# Side chains at the interface of a minibinder and phasin

The starting design is a 93-residue minibinder that lays its first two helices against a largely helical surface of its target, phasin.

Target sequence: MSKTTEKTAEFIDNAYPAFDASKAIEQVSAFTEKGVEQSKEVLAKFKADSEMTQKALETSFASAKAASSNLSLKTIAVLRANTEAAFSHFEALIAVKSPSEFVELQTAFVRKQVESAVEQARELQAVTTKAVEDVSKPIKSVFEKAVKELKVA

Starting binder sequence: SMTMMRLRFIRGFVRYLRGSAEEFHAFFGPNLPEAAREGYTFYRDTARRLKAEVRALRDEDGGVSPAYAAEIEAILDEADELEDLAEELLAAL

Modelled complex:
């Protein structure tokens, strides 16, 4: 697997630390062993939770797809902005008449790019945080509900 | 000197774009073909624009002096590689 492909997997894994349908099932199973002698109530609850789990996974997948689309659009916008800044700077450099003017333009460009990078990083961080929350919420709700109901039983 | 500094700026930007294209593909390419198409088109078109700018600079100087020829060739080669990558990725969609 390439470094680029591996980085994609790491990003998805990091965005989904709380999500894992297998982990939710394991937690339900552990509580089931401690609690219920009587049977079929736990199995019926697990089957209902399995349907809720499937719907939560579908909702989380739809949320991940929407978040990925939003992130891709934000990334393209950042790339376009940086590209136009680079071309504008290239045009300004063509008109430079002196070494002191070159230094002034280069210094101003670097400062502007640092400021832009900080703002871009903040914006992408905020979008990523929201995406992680939106993707995680349906799964956490199903997991928490399942754990709660096992403890009551 | 000024020409070399301009060329080195352009080359650094080509490298920045190549790295961002690889990361863009890693994050969005496998799962979002419509968004991926827009990004890959951007990289292809930008590589073409960079090559045009470098060729215009070369022609403006009344031909290529030996001092700059290697840097110009490297930029054109690197921009060609970026364009080829973007076209490959577009074709795979």
């Amino acid at each position: 697997m390439s470094k680029t492909t591996e980085k994609t997997a790491e990003f998805i894994d990091n965005a989904y630390p709380a999500f894992d349908a297998s982990k939710a099932i394991e937690q339900v199973s552990a509580f089931t062993e401690k609690g219920v002698e009587q049977s079929k109530e736990v199995l019926a609850k697990f089957k209902a939770d399995s349907e809720m789990t499937q719907k939560a996974l579908e909702t989380s997948f739809a949320s991940a797809k929407a978040a990925s689309s939003n992130l891709s659009l934000k990334t393209i916008a950042v790339l376009r902005a940086n590209t136009e800044a680079a071309f504008s700077h290239f045009e300004a450099l063509i008109a430079v008449k002196s070494p002191s003017e070159f230094v002034e333009l280069q210094t101003a460009f670097v400062r502007k790019q640092v400021e832009s990078a900080v703002e871009q990083a903040r914006e992408l961080q905020a979008v990523t945080t929201k995406a992680v929350e939106d993707v995680s919420k349906p799964i956490k709700s199903v997991f928490e509900k399942a754990v709660k109901e096992l403890k009551v039983a | 000197s000024m020409t070399m500094m301009r060329l080195r700026f352009i080359r650094g930007f080509v490298r920045y774009l190549r790295g961002s294209a690889e990361e863009f593909h890693a994050f969005f390419g496998p799962n979002l073909p419509e968004a991926a198409r827009e990004g890959y088109t951007f990289y292809r078109d930008t590589a073409r624009r960079l090559k045009a700018e470098v060729r215009a600079l070369r022609d403006e100087d009344g031909g290529v002096s030996p001092a700059y020829a290697a840097e110009i060739e490297a930029i054109l080669d690197e921009a060609d590689e970026l364009e080829d990558l973007a076209e490959e990725l577009l074709a795979a969609l």

On binder helix 1, Met5, Phe9, Ile10 and Phe13 meet a mostly nonpolar surface that includes target Ala86, Phe90 and Phe102, while Phe24 and Phe28 lie farther along, by target Ile76 and Ser72. Helix 2 runs back over target Leu79, Thr83 and Phe87, with salt bridges from binder Glu38 to target Arg80 and from binder Arg49 to target Glu84.

All structures and effects on binding described here are computed, and none has been tested by experiment. Each variant is compared with the parent sequence, meaning the best design up to that point.

## The two ends of helix 1 and the middle of helix 2

The swap F28N replaces a binder ring that rests against target Leu71, Ser72 and Thr75. Judged against the parent sequence, it confers improved predicted binding, and it is carried forward. Asn28 makes a hydrogen bond to target Ser72, which suggests that a small amide is a suitable partner for this hydroxyl.

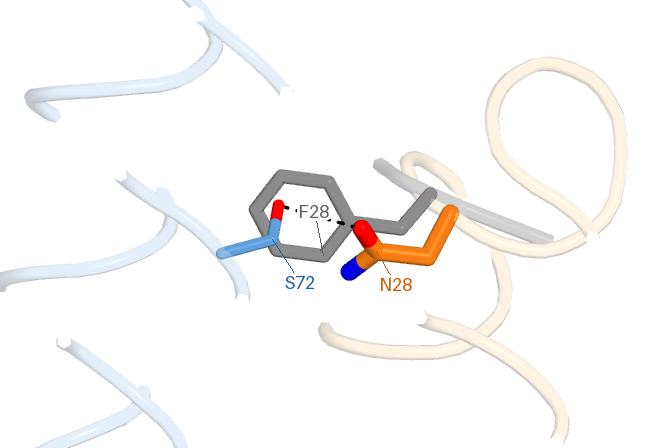
F28N beside target Ser72, with the old binder laid onto the new pose; in close-ups the old side chain is gray, the new one orange and target residues blue. Each close-up shows one of several predicted models, with close polar atoms joined by dashes; a bond that most other predictions lack is treated as absent in the text.

R49D reverses the charge of binder Arg49, which pairs with target Glu84 and lies against Phe87. The predicted verdict is a greatly impaired binder, and the parent sequence stays. The model finds no reliable placement for this variant. A short, negative aspartate probably repels Glu84 and covers less of Phe87.

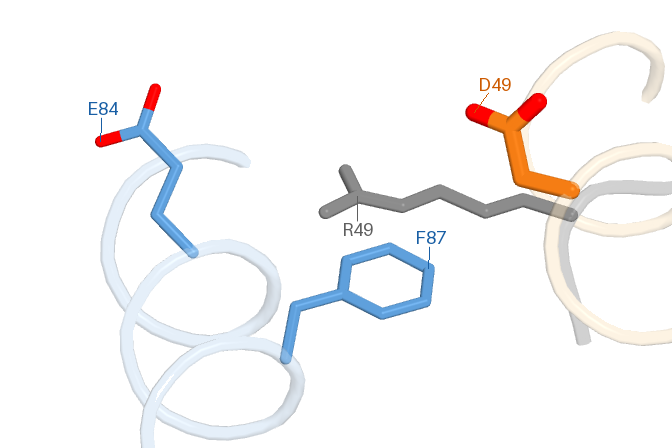
R49D with target Glu84 and Phe87.

F9E puts an acid in place of binder Phe9, which in the current parent touches target Tyr16, His89, Phe90 and Phe109. Predicted affinity improves, and the swap is kept. Glu9 lies against target Phe11 and forms hydrogen bonds with His89 and Gln106. Satisfying these polar groups within an aromatic patch apparently outweighs the loss of the ring. Elsewhere, binder Met2 leaves target Val96, binder Arg6 loses its bond to the backbone of target Leu93, and binder Glu53 is no longer close to the like charge of target Glu91.

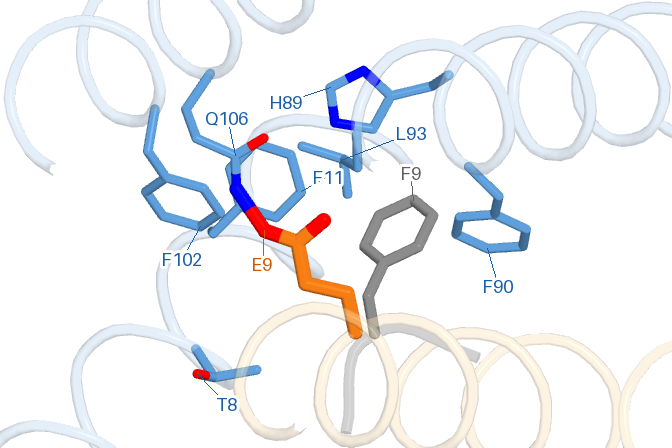
F9E among target residues including Phe11, His89, Phe90 and Gln106.

## The center of the interface

Y16I and F42E together replace two binder rings: Tyr16, which touches the target's own Tyr16, and Phe42, which covers target Leu79, Arg80 and Thr83. We would expect binding to be far weaker than the parent's, so neither is kept. No dependable pose emerges. Lost aromatic packing and a charge beside Leu79 are plausible causes, but the two swaps cannot be judged separately.

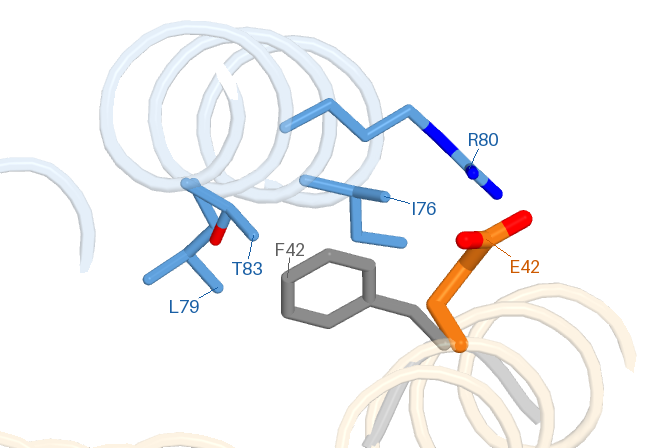
F42E with target Ile76, Leu79, Arg80 and Thr83, the variant laid onto the earlier design's pose.

F13W enlarges binder Phe13, which sits among target Tyr16, Thr83, Ala86 and Phe90. Relative to the parent sequence, it greatly weakens the modeled association and is dropped. Trp13 retains target Tyr16 and Ala86 and reaches Asn82, but loses Thr83 and Phe90. Binder Glu38 also leaves target Ile76, and binder Glu53 again approaches target Glu91. The bulkier indole seems to fit this site poorly enough to disturb helix 2.

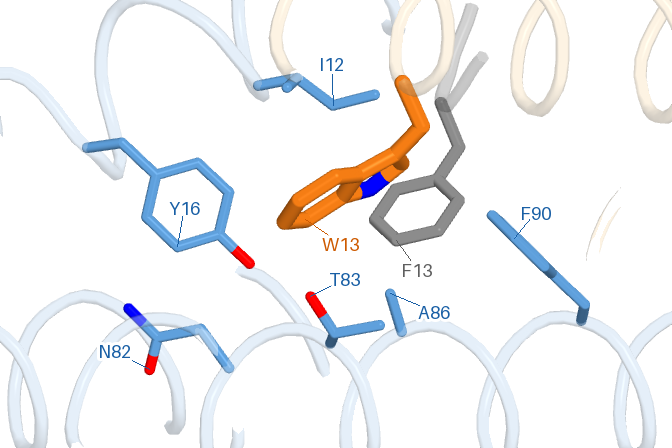
F13W with target Tyr16, Asn82, Thr83, Ala86 and Phe90.

R49E places a longer acid at the binder position where arginine meets target Glu84 and Phe87. Judged against the parent, it confers sharply diminished predicted binding, and Arg49 stays. As with aspartate, the complex cannot be modeled with confidence. The extra methylene offers no rescue, which points to the lost salt bridge and charge repulsion as likely causes.

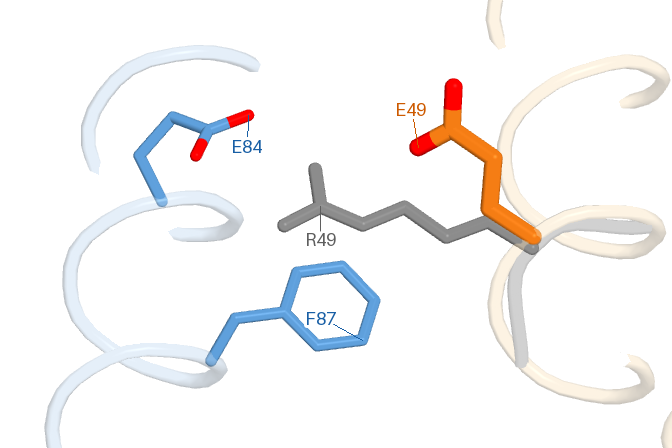
R49E with target Glu84 and Phe87, the variant laid onto the earlier design's pose.

## The margins and the face of helix 1

R6S shortens binder Arg6, which now donates a hydrogen bond to the backbone of target Phe90 and leans on Leu93 and Ile94. The computed verdict is a roughly equivalent binder, and the parent is retained. The variant adopts a different pose, in which Ser6 only grazes target Thr53 and Val142. The tie therefore says little about how serine suits the original site.

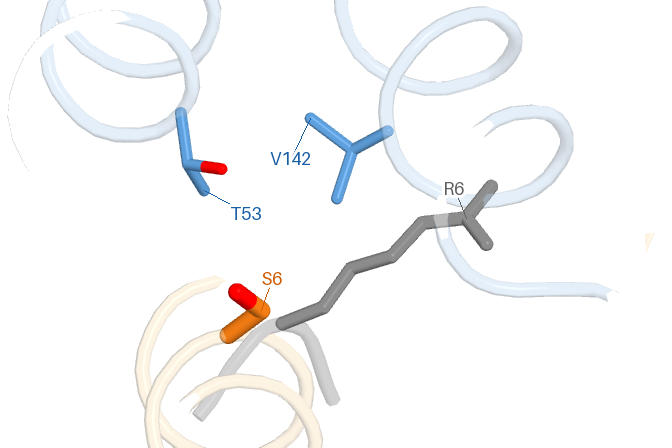
R6S with target Thr53 and Val142, the old binder laid onto the new pose.

S20V and A35L enlarge two binder residues that make only light contact, Ser20 with target Leu79 and Ala35 with target Ser72, Leu73 and Ile76. Predicted affinity declines steeply, and both swaps are discarded. The binder sits differently, with Val20 brushing target Ser68 and Leu35 against Thr75 and Val78. One or both positions may need to be small for the helices to approach as before.

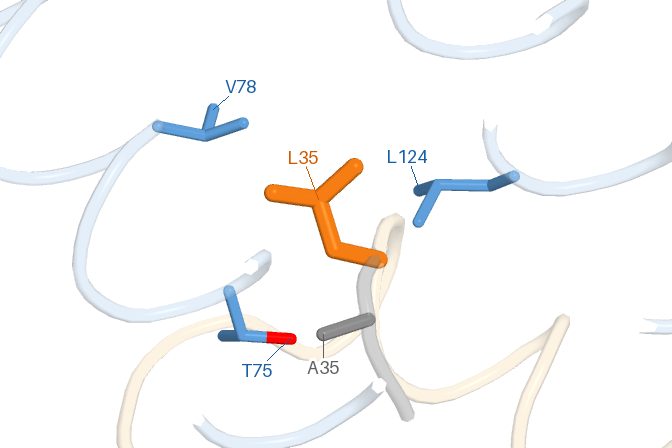
A35L with target Thr75, Val78 and Leu124, the old binder laid onto the new pose.

G12S adds a side chain where binder Gly12 just reaches target Ile12. We would expect weaker binding than the parent's, so glycine stays. The pose shifts, and Ser12 finds no consistent partner. Glycine may allow a close approach that even serine obstructs.

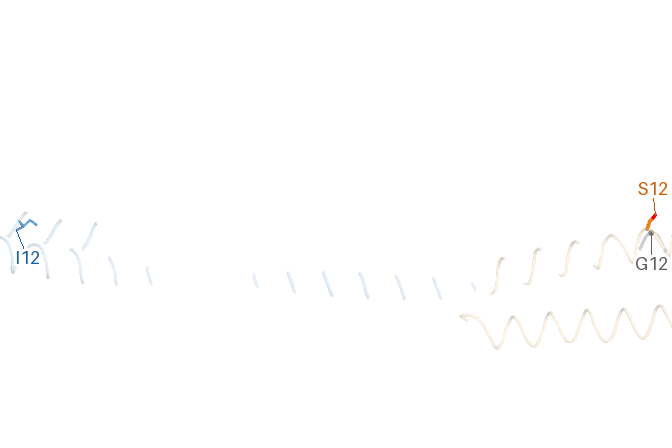
G12S beside target Ile12.

E9I and R49M make two charged binder residues nonpolar. In the parent, Glu9 touches target Phe11 and bonds to His89 and Gln106, while Arg49 engages target Glu84 and Phe87. The pair greatly weakens the predicted association and is not carried forward. The variant has no trustworthy pose. Neither new side chain can supply the former polar interactions, a likely cost, though each swap's share is unknown.

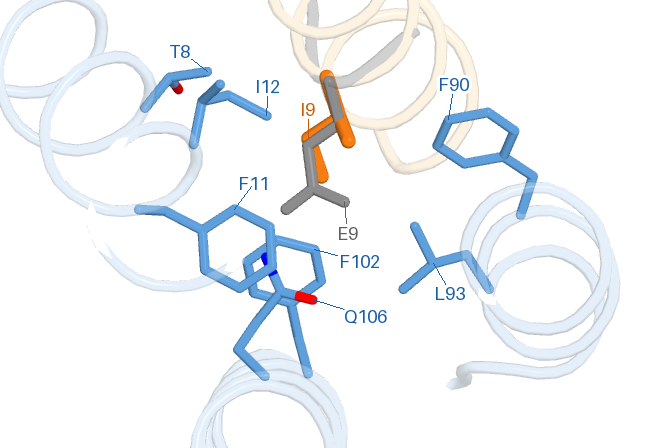
E9I among target residues including Phe11, Phe90 and Gln106, the variant laid onto the earlier design's pose.

## The target surface from Ser72 to Ile94

R6A and E53F trim binder Arg6, which contacts target Leu93, Ile94 and the Phe90 backbone, and replace binder Glu53, which touches target Phe87. Judged against the parent sequence, they confer improved predicted binding, and both are carried forward. Ala6 still touches Leu93, while Phe53 spreads across target Phe87, Phe90, Glu91 and Ile94, and binder Leu57 gains contact with Ile94. Covering this hydrophobic patch and removing an acid near Glu91 plausibly help, although no variant isolates either swap.

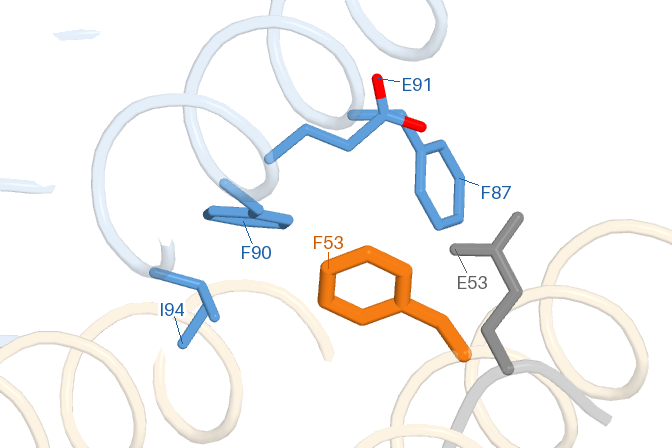
E53F with target Phe87, Phe90, Glu91 and Ile94.

N28F restores the original ring where binder Asn28 bonds to target Ser72. The predicted verdict is a roughly equivalent binder, so Asn28 remains. Phe28 again lies on target Leu71, Ser72 and Thr75; binder Phe24 gains target Thr75, and binder Leu32 loses target Ser69. Asparagine's earlier advantage thus seems to depend on the rest of the sequence, in a way the contacts do not explain.

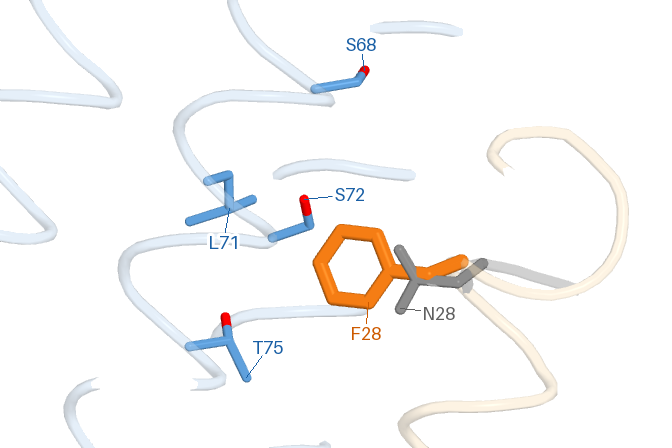
N28F with target Ser68, Leu71, Ser72 and Thr75.

D61Y changes binder Asp61, a helix 2 residue with no lasting contact with phasin. Predicted affinity shows no real departure from the parent's, and the swap is not adopted. Tyr61 reaches target Ile94, but binder Phe53 and Leu57 already touch that residue, so another contact may add little.

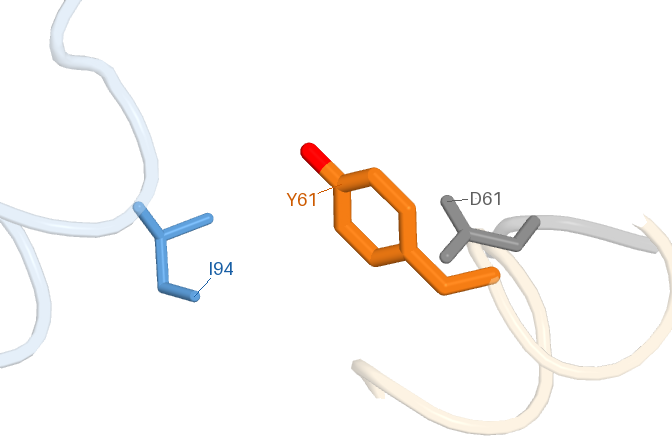
D61Y beside target Ile94.

## The target's N-terminal region and Glu84

E23Y and R49W introduce a ring on each binder helix. Glu23 rests on target Ser22 near the like charge of Glu26, and Arg49 contacts target Glu84 and Phe87. We would expect this variant to bind more weakly than the parent, and it is set aside. Tyr23 keeps Ser22 and Trp49 keeps Phe87, but the salt bridge is gone. Binder Phe27 also loses target Ile25, and binder Phe53 loses Phe87. These losses probably outweigh any relief of repulsion at Glu26, though neither swap is tested alone.

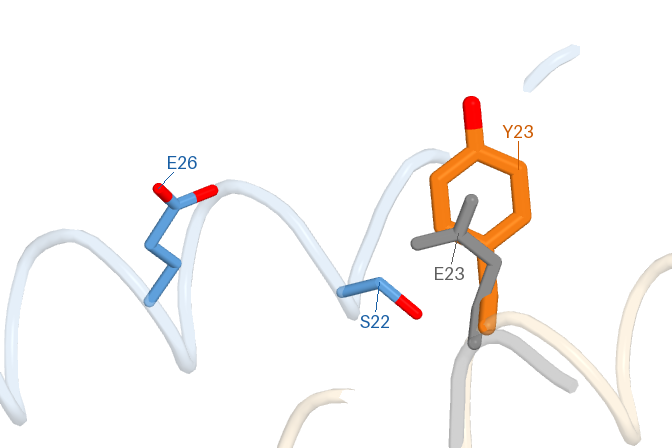
E23Y with target Ser22 and Glu26.

Y16F removes the hydroxyl from binder Tyr16, which now lies against target Tyr16 and Phe19 and forms a hydrogen bond with the Phe19 backbone. Relative to the parent sequence, it leaves the modeled association about the same, and tyrosine stays. Phe16 retains only the Phe19 contact, suggesting that the hydrogen bond contributes little on balance.

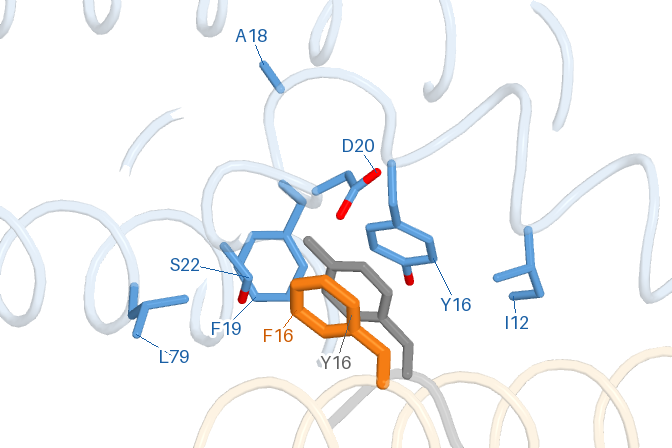
Y16F among target residues including Tyr16, Ala18 and Phe19.

## The interface as a whole

The best design carries R6A, F9E, F28N and E53F. It is predicted to bind far better than the starting design, and its interface is modeled with confidence.

Final binder sequence: SMTMMALREIRGFVRYLRGSAEEFHAFNGPNLPEAAREGYTFYRDTARRLKAFVRALRDEDGGVSPAYAAEIEAILDEADELEDLAEELLAAL

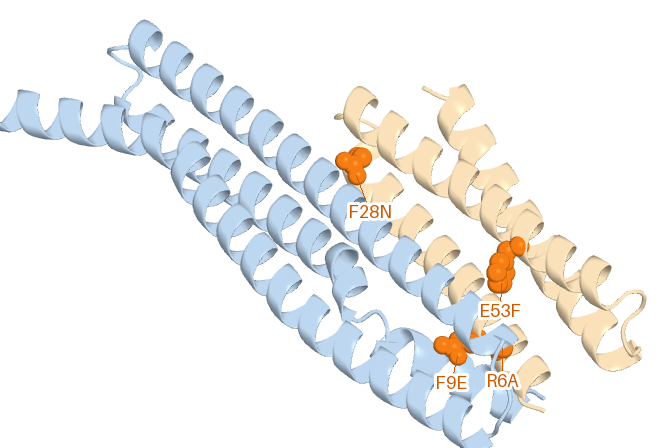
The whole final complex, with the target pale blue, the binder pale orange and the side chains that differ from the start as orange spheres.

The predictions favor a binder that combines fitted hydrophobic packing with a few well-placed charges. Binder Glu9 supplies hydrogen bonds to target His89 and Gln106, and binder Arg49 pairs with target Glu84; every variant lacking that arginine fares worse. Position 13 prefers phenylalanine to tryptophan, and binder Phe53, tested together with Ala6, suits the patch formed by target Phe87, Phe90 and Ile94. Binder Phe42 covers target Leu79 and Thr83 and seems worth retaining, although the evidence comes from a double swap. There is more freedom at binder position 16, which accepts tyrosine or phenylalanine, and at position 28, where asparagine and phenylalanine are comparable in the final design.

The predictions disfavor an acid at binder position 49, added bulk at 12 or 13, and the joint enlargement of 20 and 35. They also disfavor removing the rings at 16 and 42 together, or making both 9 and 49 nonpolar.